# Designing a minibinder against a Chloroflexota protein

The target is the PII-uridylyltransferase/Glutamine-synthetase adenylyltransferase domain-containing protein from Chloroflexota bacterium.

Target sequence: MSDRGQLGEARELAHDAARARREALGRILRPRADTIQDNTLGHAYRATNFLGLGALAAKRWAAISSRAMPACLDALEADDTQRIGLLDQAGVYIHELRAAGFQRFAMKPLTSLGFRLALREVKAHARAEGFDPEELEDELRVFQRAFEARIIYRT

Starting binder sequence: SRRARRELDEILRELKRLIREYQRTGRVDFDRAEELFDKFEEIADKDPDNPLVDYLYDYFFIIAFQPN

In silico complex, binder last:
């Protein structure tokens, strides 16, 4: 057996394993997305009114993220070829935030907290889906890096 | 851990300075805020259950929601 045959089989198995992890992430996160968003808003509302602007900003974030969320969840489950296009669809809504006056920095703590809360749900439910929590954490981090590259750091 | 708590307390002190500077001048040093957030996120990833982590997110949101 050539080394190329072994490498081809290993690559195929790795792709299948990654797809299974992405599907598990979707099963965990899709039904919980509204709760994660509400908990993220709880932090924003606690920060409200220090300078009088937080509640309005949090409402704008909530409205925009609710419209972007389906594409984000689809991108979470997607393979590499579909993921970029789905993230670009979600990015249209994020550009609305920037047009409304949010600084580029603003997206960092928002997305960081959202992914932190998502990770908590993933860790709590990974074993019920048949995975070690670290396996799904690593897969979620892969998605997070792709999200940040397309949504936060793109031009 | 105590090291993580000390580092988070230092970040909190720096965030309070940025907010006071904003109150005085109307400007936020967003480059510094980003540096502090990157340090914070490293610590938060290593000590995710630290109660200061959630508390510090509130301060970062105060800065993040400032208009230009």
């Amino acid at each position: 057996m050539s080394d190329r045959g072994q490498l081809g089989e290993a690559r195929e198995l790795a792709h299948d394993a990654a797809r299974a992890r992405r599907e598990a992430l979707g099963r965990i996160l899709r039904p919980r997305a509204d709760t994660i968003q509400d908990n993220t808003l709880g932090h924003a509302y606690r920060a409200t009114n220090f300078l009088g602007l937080g509640a309005l900003a949090a409402k704008r974030w909530a409205a925009i993220s609710s419209r972007a969320m389906p594409a984000c969840l689809d991108a979470l489950e997607a393979d590499d070829t579909q993921r970029i296009g789905l993230l670009d669809q979600a990015g249209v809504y994020i550009h609305e935030l920037r047009a409304a006056g949010f600084q580029r920095f603003a997206m960092k703590p928002l997305t960081s907290l959202g992914f932190r809360l998502a990770l908590r749900e993933v860790k709590a439910h990974a074993r019920a889906e048949g995975f070690d929590p670290e396996e799904l954490e690593d897969e979620l981090r892969v998605f997070q890096r792709a999200f940040e590259a397309r949504i936060i750091y793109r031009t | 851990s105590r090291r993580a708590r000390r580092e988070l307390d230092e970040i909190l002190r720096e965030l309070k300075r940025l907010i006071r500077e904003y109150q005085r001048t109307g400007r936020v040093d967003f480059d510094r805020a980003e540096e502090l957030f990157d340090k914070f996120e490293e610590i938060a990833d290593k000590d995710p259950d630290n109660p200061l982590v959630d508390y510090l997110y509130d301060y970062f949101f105060i800065i993040a929601f400032q208009p230009n």

All structures and binding outcomes here are computed predictions, untested by experiment.

## F60Y, F61M and I62W

What happens when the starting binder takes F60Y, F61M and I62W in helix 3?

Result: The design is predicted to impair binding. Y60 still meets target F105, M61 adds target A44, and the bulky W62 extends to target T48 and L51. However, binder F37 and A64 lose target F105, which may outweigh these gains. The starting binder remains the current lead.

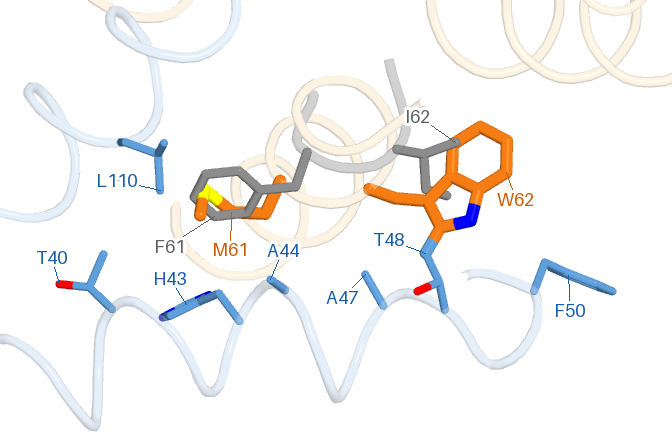
F61M and I62W near target H43, A47 and F50, with old side chains gray, new ones orange and target residues blue. Here and below, any dashes link polar atoms that lie close in one sampled model; the discussion ignores those that don't recur across predictions.

## F37L, Y57W and D58W

How does F37L in helix 2 fare with Y57W and D58W in helix 3?

Result: Together they are predicted to be severely damaging. The smaller L37 no longer reaches target S112, and W57 lacks tyrosine's hydrogen bond to that serine. W58 rests against target R46 and F50 but gives up aspartate's salt bridge to R46 and hydrogen bond to target H43. No single replacement can be blamed.

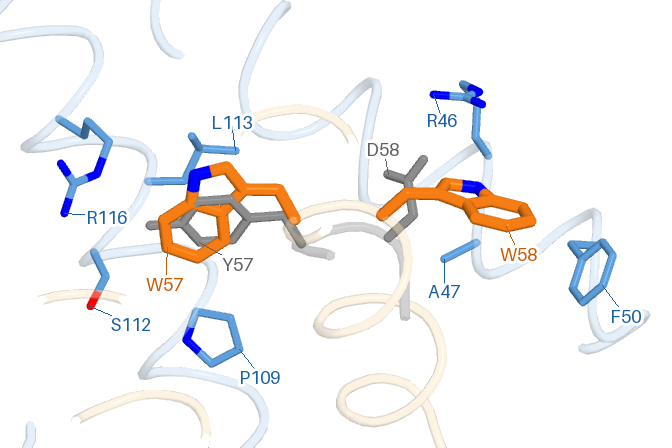
Y57W and D58W beside target R46, F50, S112 and R116.

## E34K, F60M and I62H

What do E34K in helix 2 and F60M and I62H in helix 3 do?

Result: They are predicted to impair binding greatly. Originally, E34 pairs with target K108, F60 touches target F105, and I62 covers target A47 and F50. The new binder cannot be placed reliably, so repulsion between K34 and target K108 is only a possible cause.

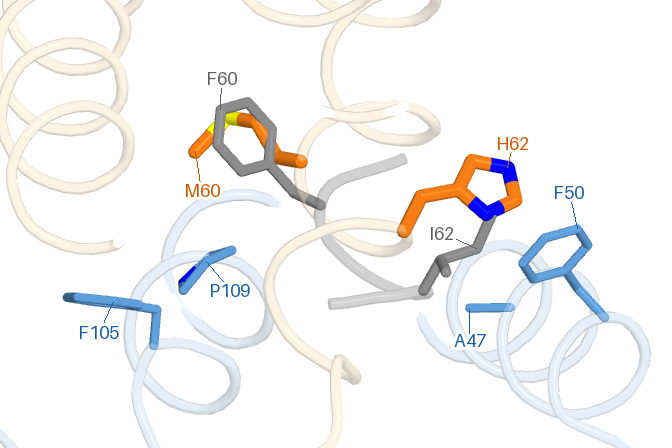
I62H and F60M with target A47, F50, F105 and P109.

## Q23G, F60S and I63A

What follows from Q23G in helix 1 with F60S and I63A in helix 3?

Result: This combination is predicted to be highly damaging. G23 loses target F50, A63 loses target F105, and S60 only grazes the F105 ring that phenylalanine lay against. Shrinking all three side chains probably leaves nonpolar target surface uncovered, and glycine may also loosen the helix.

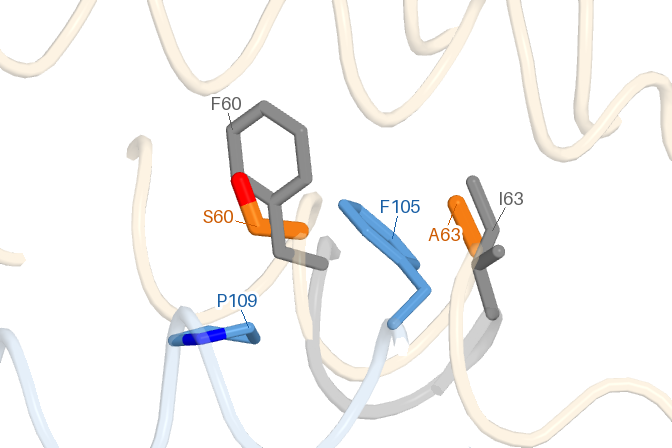
F60S and I63A opposite target F105 and P109.

## F30W, D58F and F61I

How does the binder respond to F30W in helix 2 plus D58F and F61I in helix 3?

Result: The set is predicted to be tolerated, with no clear gain, and is not kept. W30 retains target Q103 and F105. F58 trades polar bonds for packing against target R46, A47 and F50, while I61 sits against target A44, A47 and L110. Gains and losses may cancel.

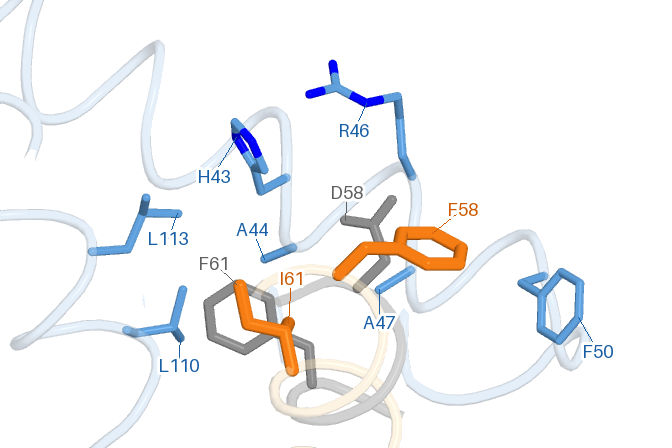
F61I and D58F among target A44, R46, A47, F50 and L110.

## F65M

Does F65M, at the end of helix 3, make a difference?

Result: Predicted binding is essentially unchanged, and F65 stays. Methionine keeps target A57 and F102 and exchanges target A44 and L110 for T48, A58 and W61. This largely nonpolar pocket seems to accept a flexible hydrophobic chain as readily as a ring.

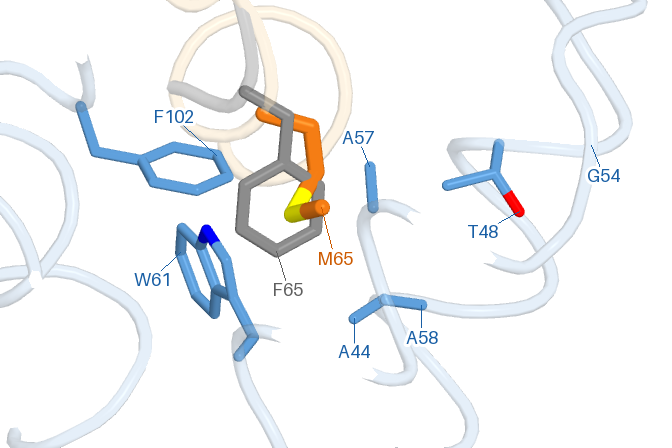
F65M among target T48, A57, A58, W61 and F102.

## E34D

What is the effect of E34D, a shorter acid in helix 2?

Result: The replacement is predicted to be neutral and is not adopted. Aspartate loses contact with target F105 but preserves the salt bridge to target K108, suggesting that glutamate's extra length is dispensable.

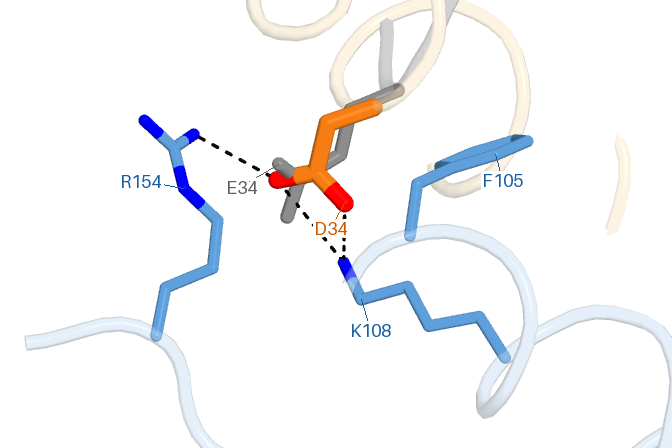
E34D beside target F105 and K108.

## F61Q

How does F61Q, a polar replacement in helix 3, fare?

Result: It is predicted to be damaging. Phenylalanine lies against target H43, P109, L110 and L113. Glutamine gains a hydrogen bond to the P109 backbone but loses H43 and L113. That bond probably cannot repay the cost of taking an amide out of water and into a mostly hydrophobic site.

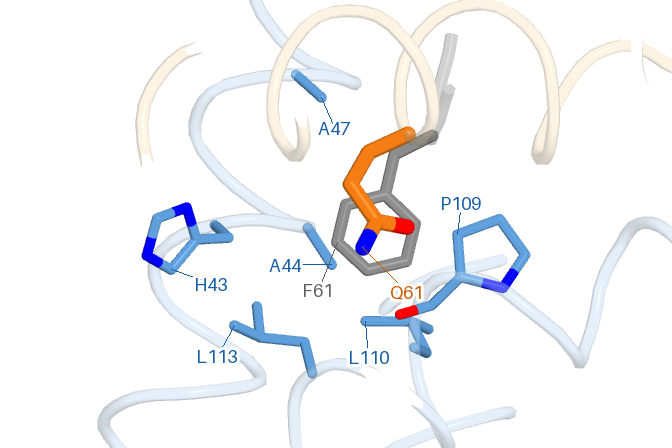
F61Q among target H43, P109, L110 and L113.

## Y57I

What does Y57I in helix 3 do by itself?

Result: This replacement is predicted to impair binding. Tyrosine hydrogen-bonds to target S112 and lies along target L113 and R116. Isoleucine keeps L113 and picks up target H43 but reaches neither S112 nor R116. The site appears to reward tyrosine's length and polar tip.

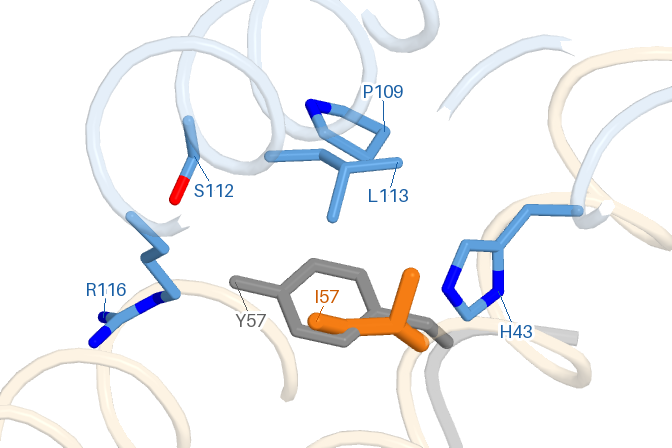
Y57I near target H43, S112, L113 and R116.

## E41T

How does E41T in helix 2 affect the design?

Result: It is predicted to be tolerated without benefit, so E41 stays. Threonine gives up the hydrogen bond to target S112 but also removes a negative charge near target E148, and binder D49 gains a salt bridge to target R120. These effects may balance.

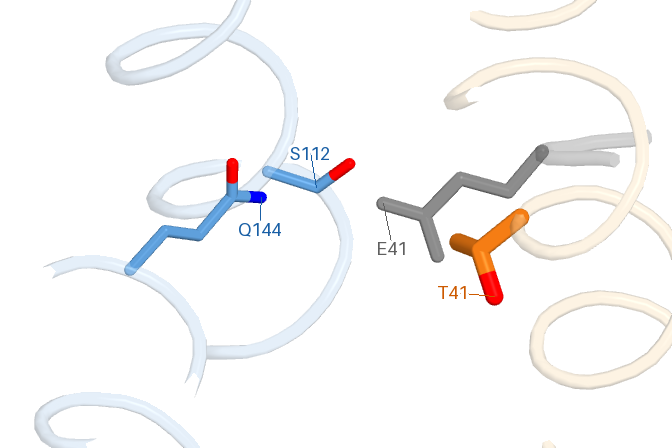
E41T with target S112 and Q144.

## P48R, Y57L and N68I

What comes of P48R in the loop before helix 3, Y57L within that helix and N68I at the tail?

Result: The trio is predicted to be damaging. R48 touches target L119 but brings positive charge near target R141. L57 meets only target P109, abandoning tyrosine's partners, and I68 loses the hydrogen bond to target Q103. Binder D58 also loses its salt bridge to target R46. Any of these could contribute.

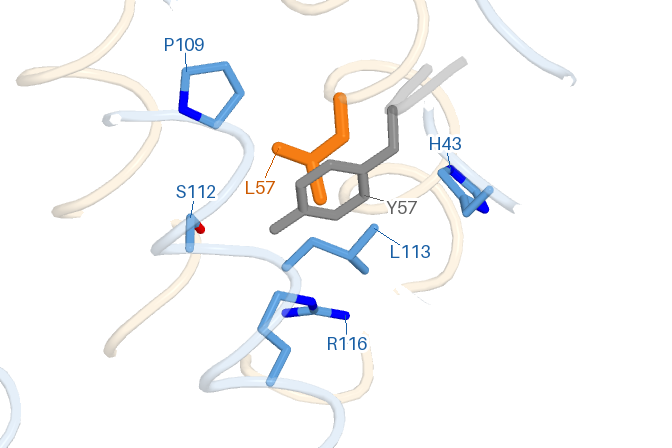
Y57L near target P109, S112, L113 and R116.

## D54M

What happens with D54M, early in helix 3?

Result: The replacement is predicted to improve binding, and this design becomes the current lead. Aspartate touches target H43 and forms a salt bridge with target R120. Methionine sacrifices the bridge, keeps H43 and reaches target L113. Covering that leucine is plausibly worth more than a charge pair that must compete with water.

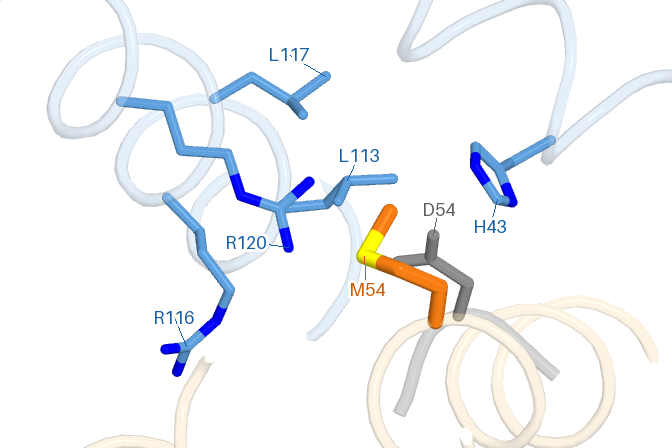
D54M among target H43, L113, R116 and R120.

## L56V

With M54 in place, does L56V in helix 3 matter?

Result: It is predicted to be neutral and is left out. Neither leucine nor valine makes lasting contact with the target, which fits the outcome.

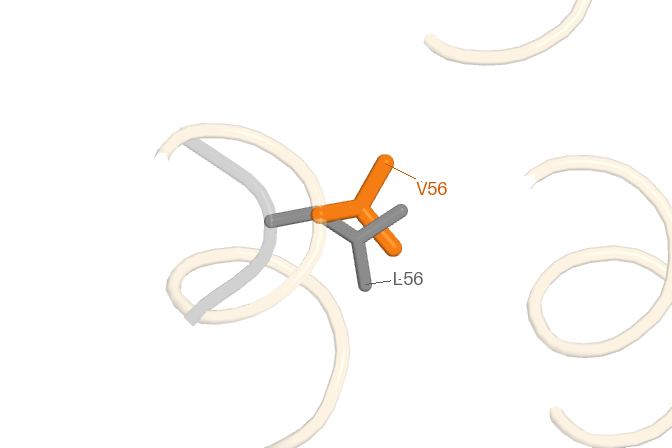
L56V, with no target residue near enough to show.

## D38L, F60I and I63D

How does the current lead take D38L in helix 2 with F60I and I63D in helix 3?

Result: These replacements are predicted to impair binding severely and are dropped. In the current lead, D38 pairs with target K108, while F60 and I63 touch target F105. No dependable model of the new complex emerges, though losing a salt bridge and putting charge beside a nonpolar ring are both plausible costs.

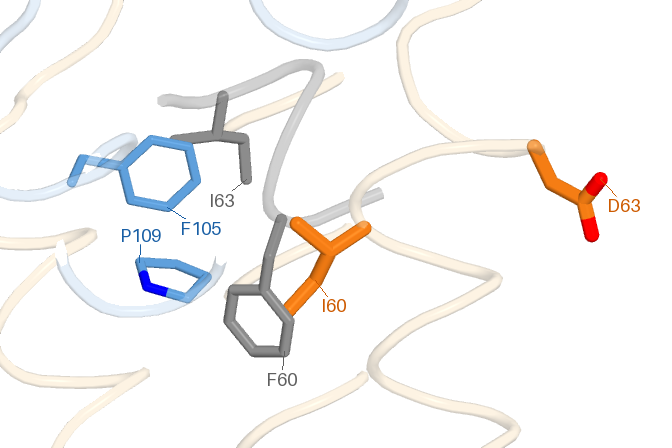
F60I and I63D with target F105 and P109.

## A33P, E41M and Y57W

What about A33P and E41M in helix 2 together with Y57W in helix 3?

Result: The design is predicted to bind much less well than the current lead. P33 still touches target F105, but proline may distort the helix. M41 and W57 both lose hydrogen bonds to target S112. W57 also loses one to target R116, while gaining one to the backbone of target P109. Their separate effects are unresolved.

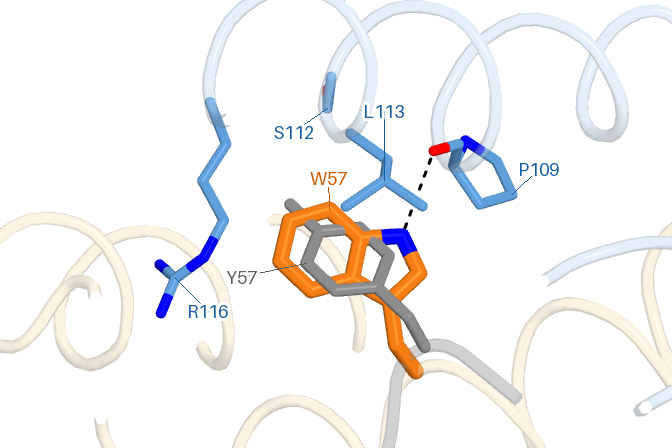
Y57W beside target P109, S112, L113 and R116.

## N50Q

Does N50Q, in the loop before helix 3, alter anything?

Result: Predicted binding stays about level, and N50 is retained. Neither amide engages the target consistently, so the added length apparently has nothing to act on.

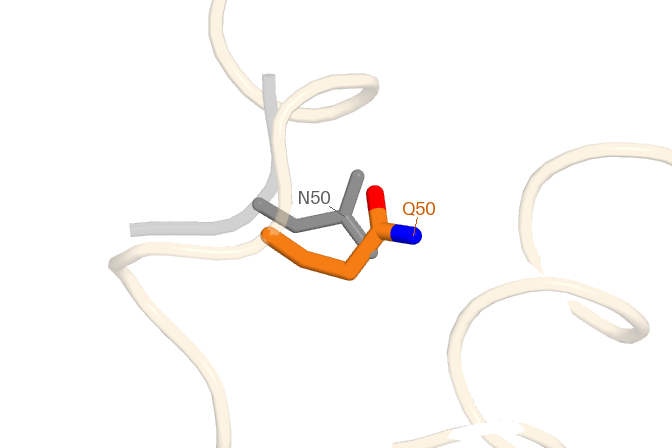
N50Q, with no target residue within drawing range.

## V53I

What does V53I, near the start of helix 3, bring?

Result: It is predicted to be tolerated but offers no advantage and is not carried forward. Like valine, isoleucine only brushes target R116. Elsewhere, binder Y22 gains target L51, while binder A44 loses its backbone hydrogen bond to R116.

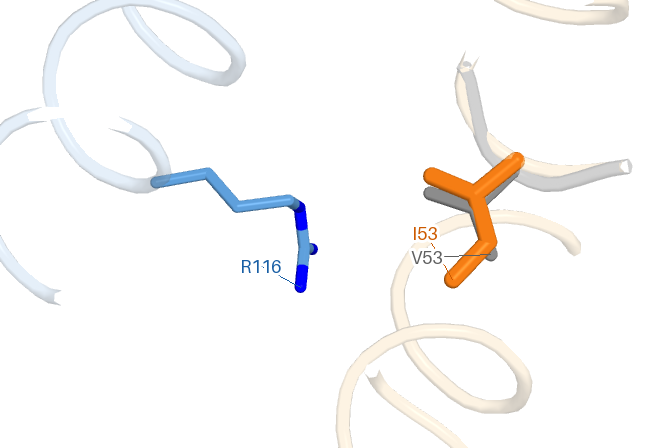
V53I next to target R116.

## F30L, F61I and Q66I

How do F30L in helix 2, F61I in helix 3 and Q66I in the tail fare together?

Result: The combination is predicted to be advantageous and becomes the current lead. L30 keeps target Q103 but loses F105. I61 holds target H43, P109 and L110 while releasing A44, A47 and L113. Where glutamine only skimmed target L53 and Q103, I66 settles against target L51. Binder Y22 also gains L51, and binder I19 gains target F50. Better coverage of this hydrophobic patch may explain the outcome, but no replacement can be credited alone.

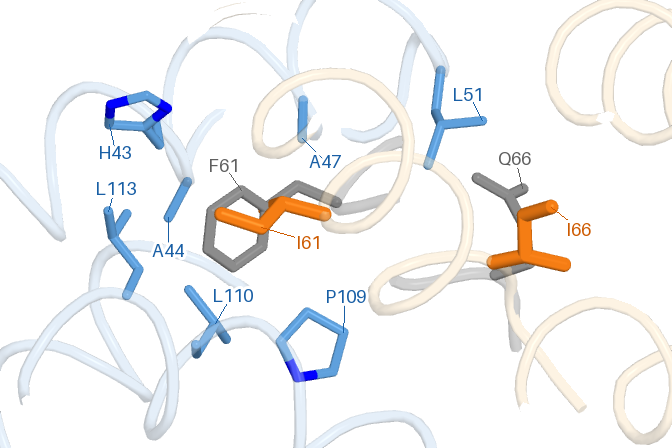
F61I and Q66I with target H43, L51, P109 and L110.

## The final design

The best design carries F30L, D54M, F61I and Q66I, which together are predicted to improve binding greatly over the start.

Final binder sequence: SRRARRELDEILRELKRLIREYQRTGRVDLDRAEELFDKFEEIADKDPDNPLVMYLYDYFIIIAFIPN

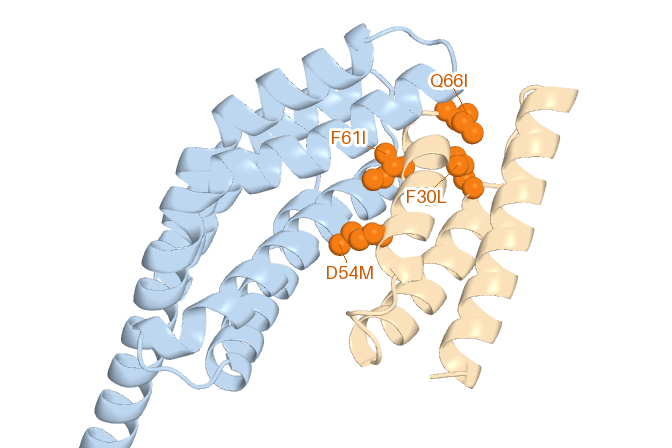
The whole final complex, with the target pale blue, the binder pale orange and side chains that differ from the start as orange spheres.

## What does this target want from a binder?

The predictions favor a broad nonpolar face along helix 3 and the tail. Binder M54 covers target L113, I61 meets target P109 and L110, and I62 and I66 cover the patch around target F50 and L51. Position 61 appears to need a hydrophobic side chain, though not necessarily a ring, and position 65 accepts phenylalanine or methionine. Binder A33, F37, F60 and I63 share target F105 and P109.

Around this face, the favored designs keep binder Y57 hydrogen-bonded to target S112, and acids at positions 34 and 38 paired with target K108. Binder D45 pairs with target R116 and R141, and D58 with target R46, although one tolerated combination has phenylalanine at 58. Binder positions 41, 50, 53 and 56 each tolerate the single replacement tried.

The predictions argue against glutamine at 61 and isoleucine at 57. Less certainly, because the evidence comes from combinations, they also disfavor other replacements of Y57, small polar or charged residues at 60 and 63, lysine facing target K108, and proline within helix 2.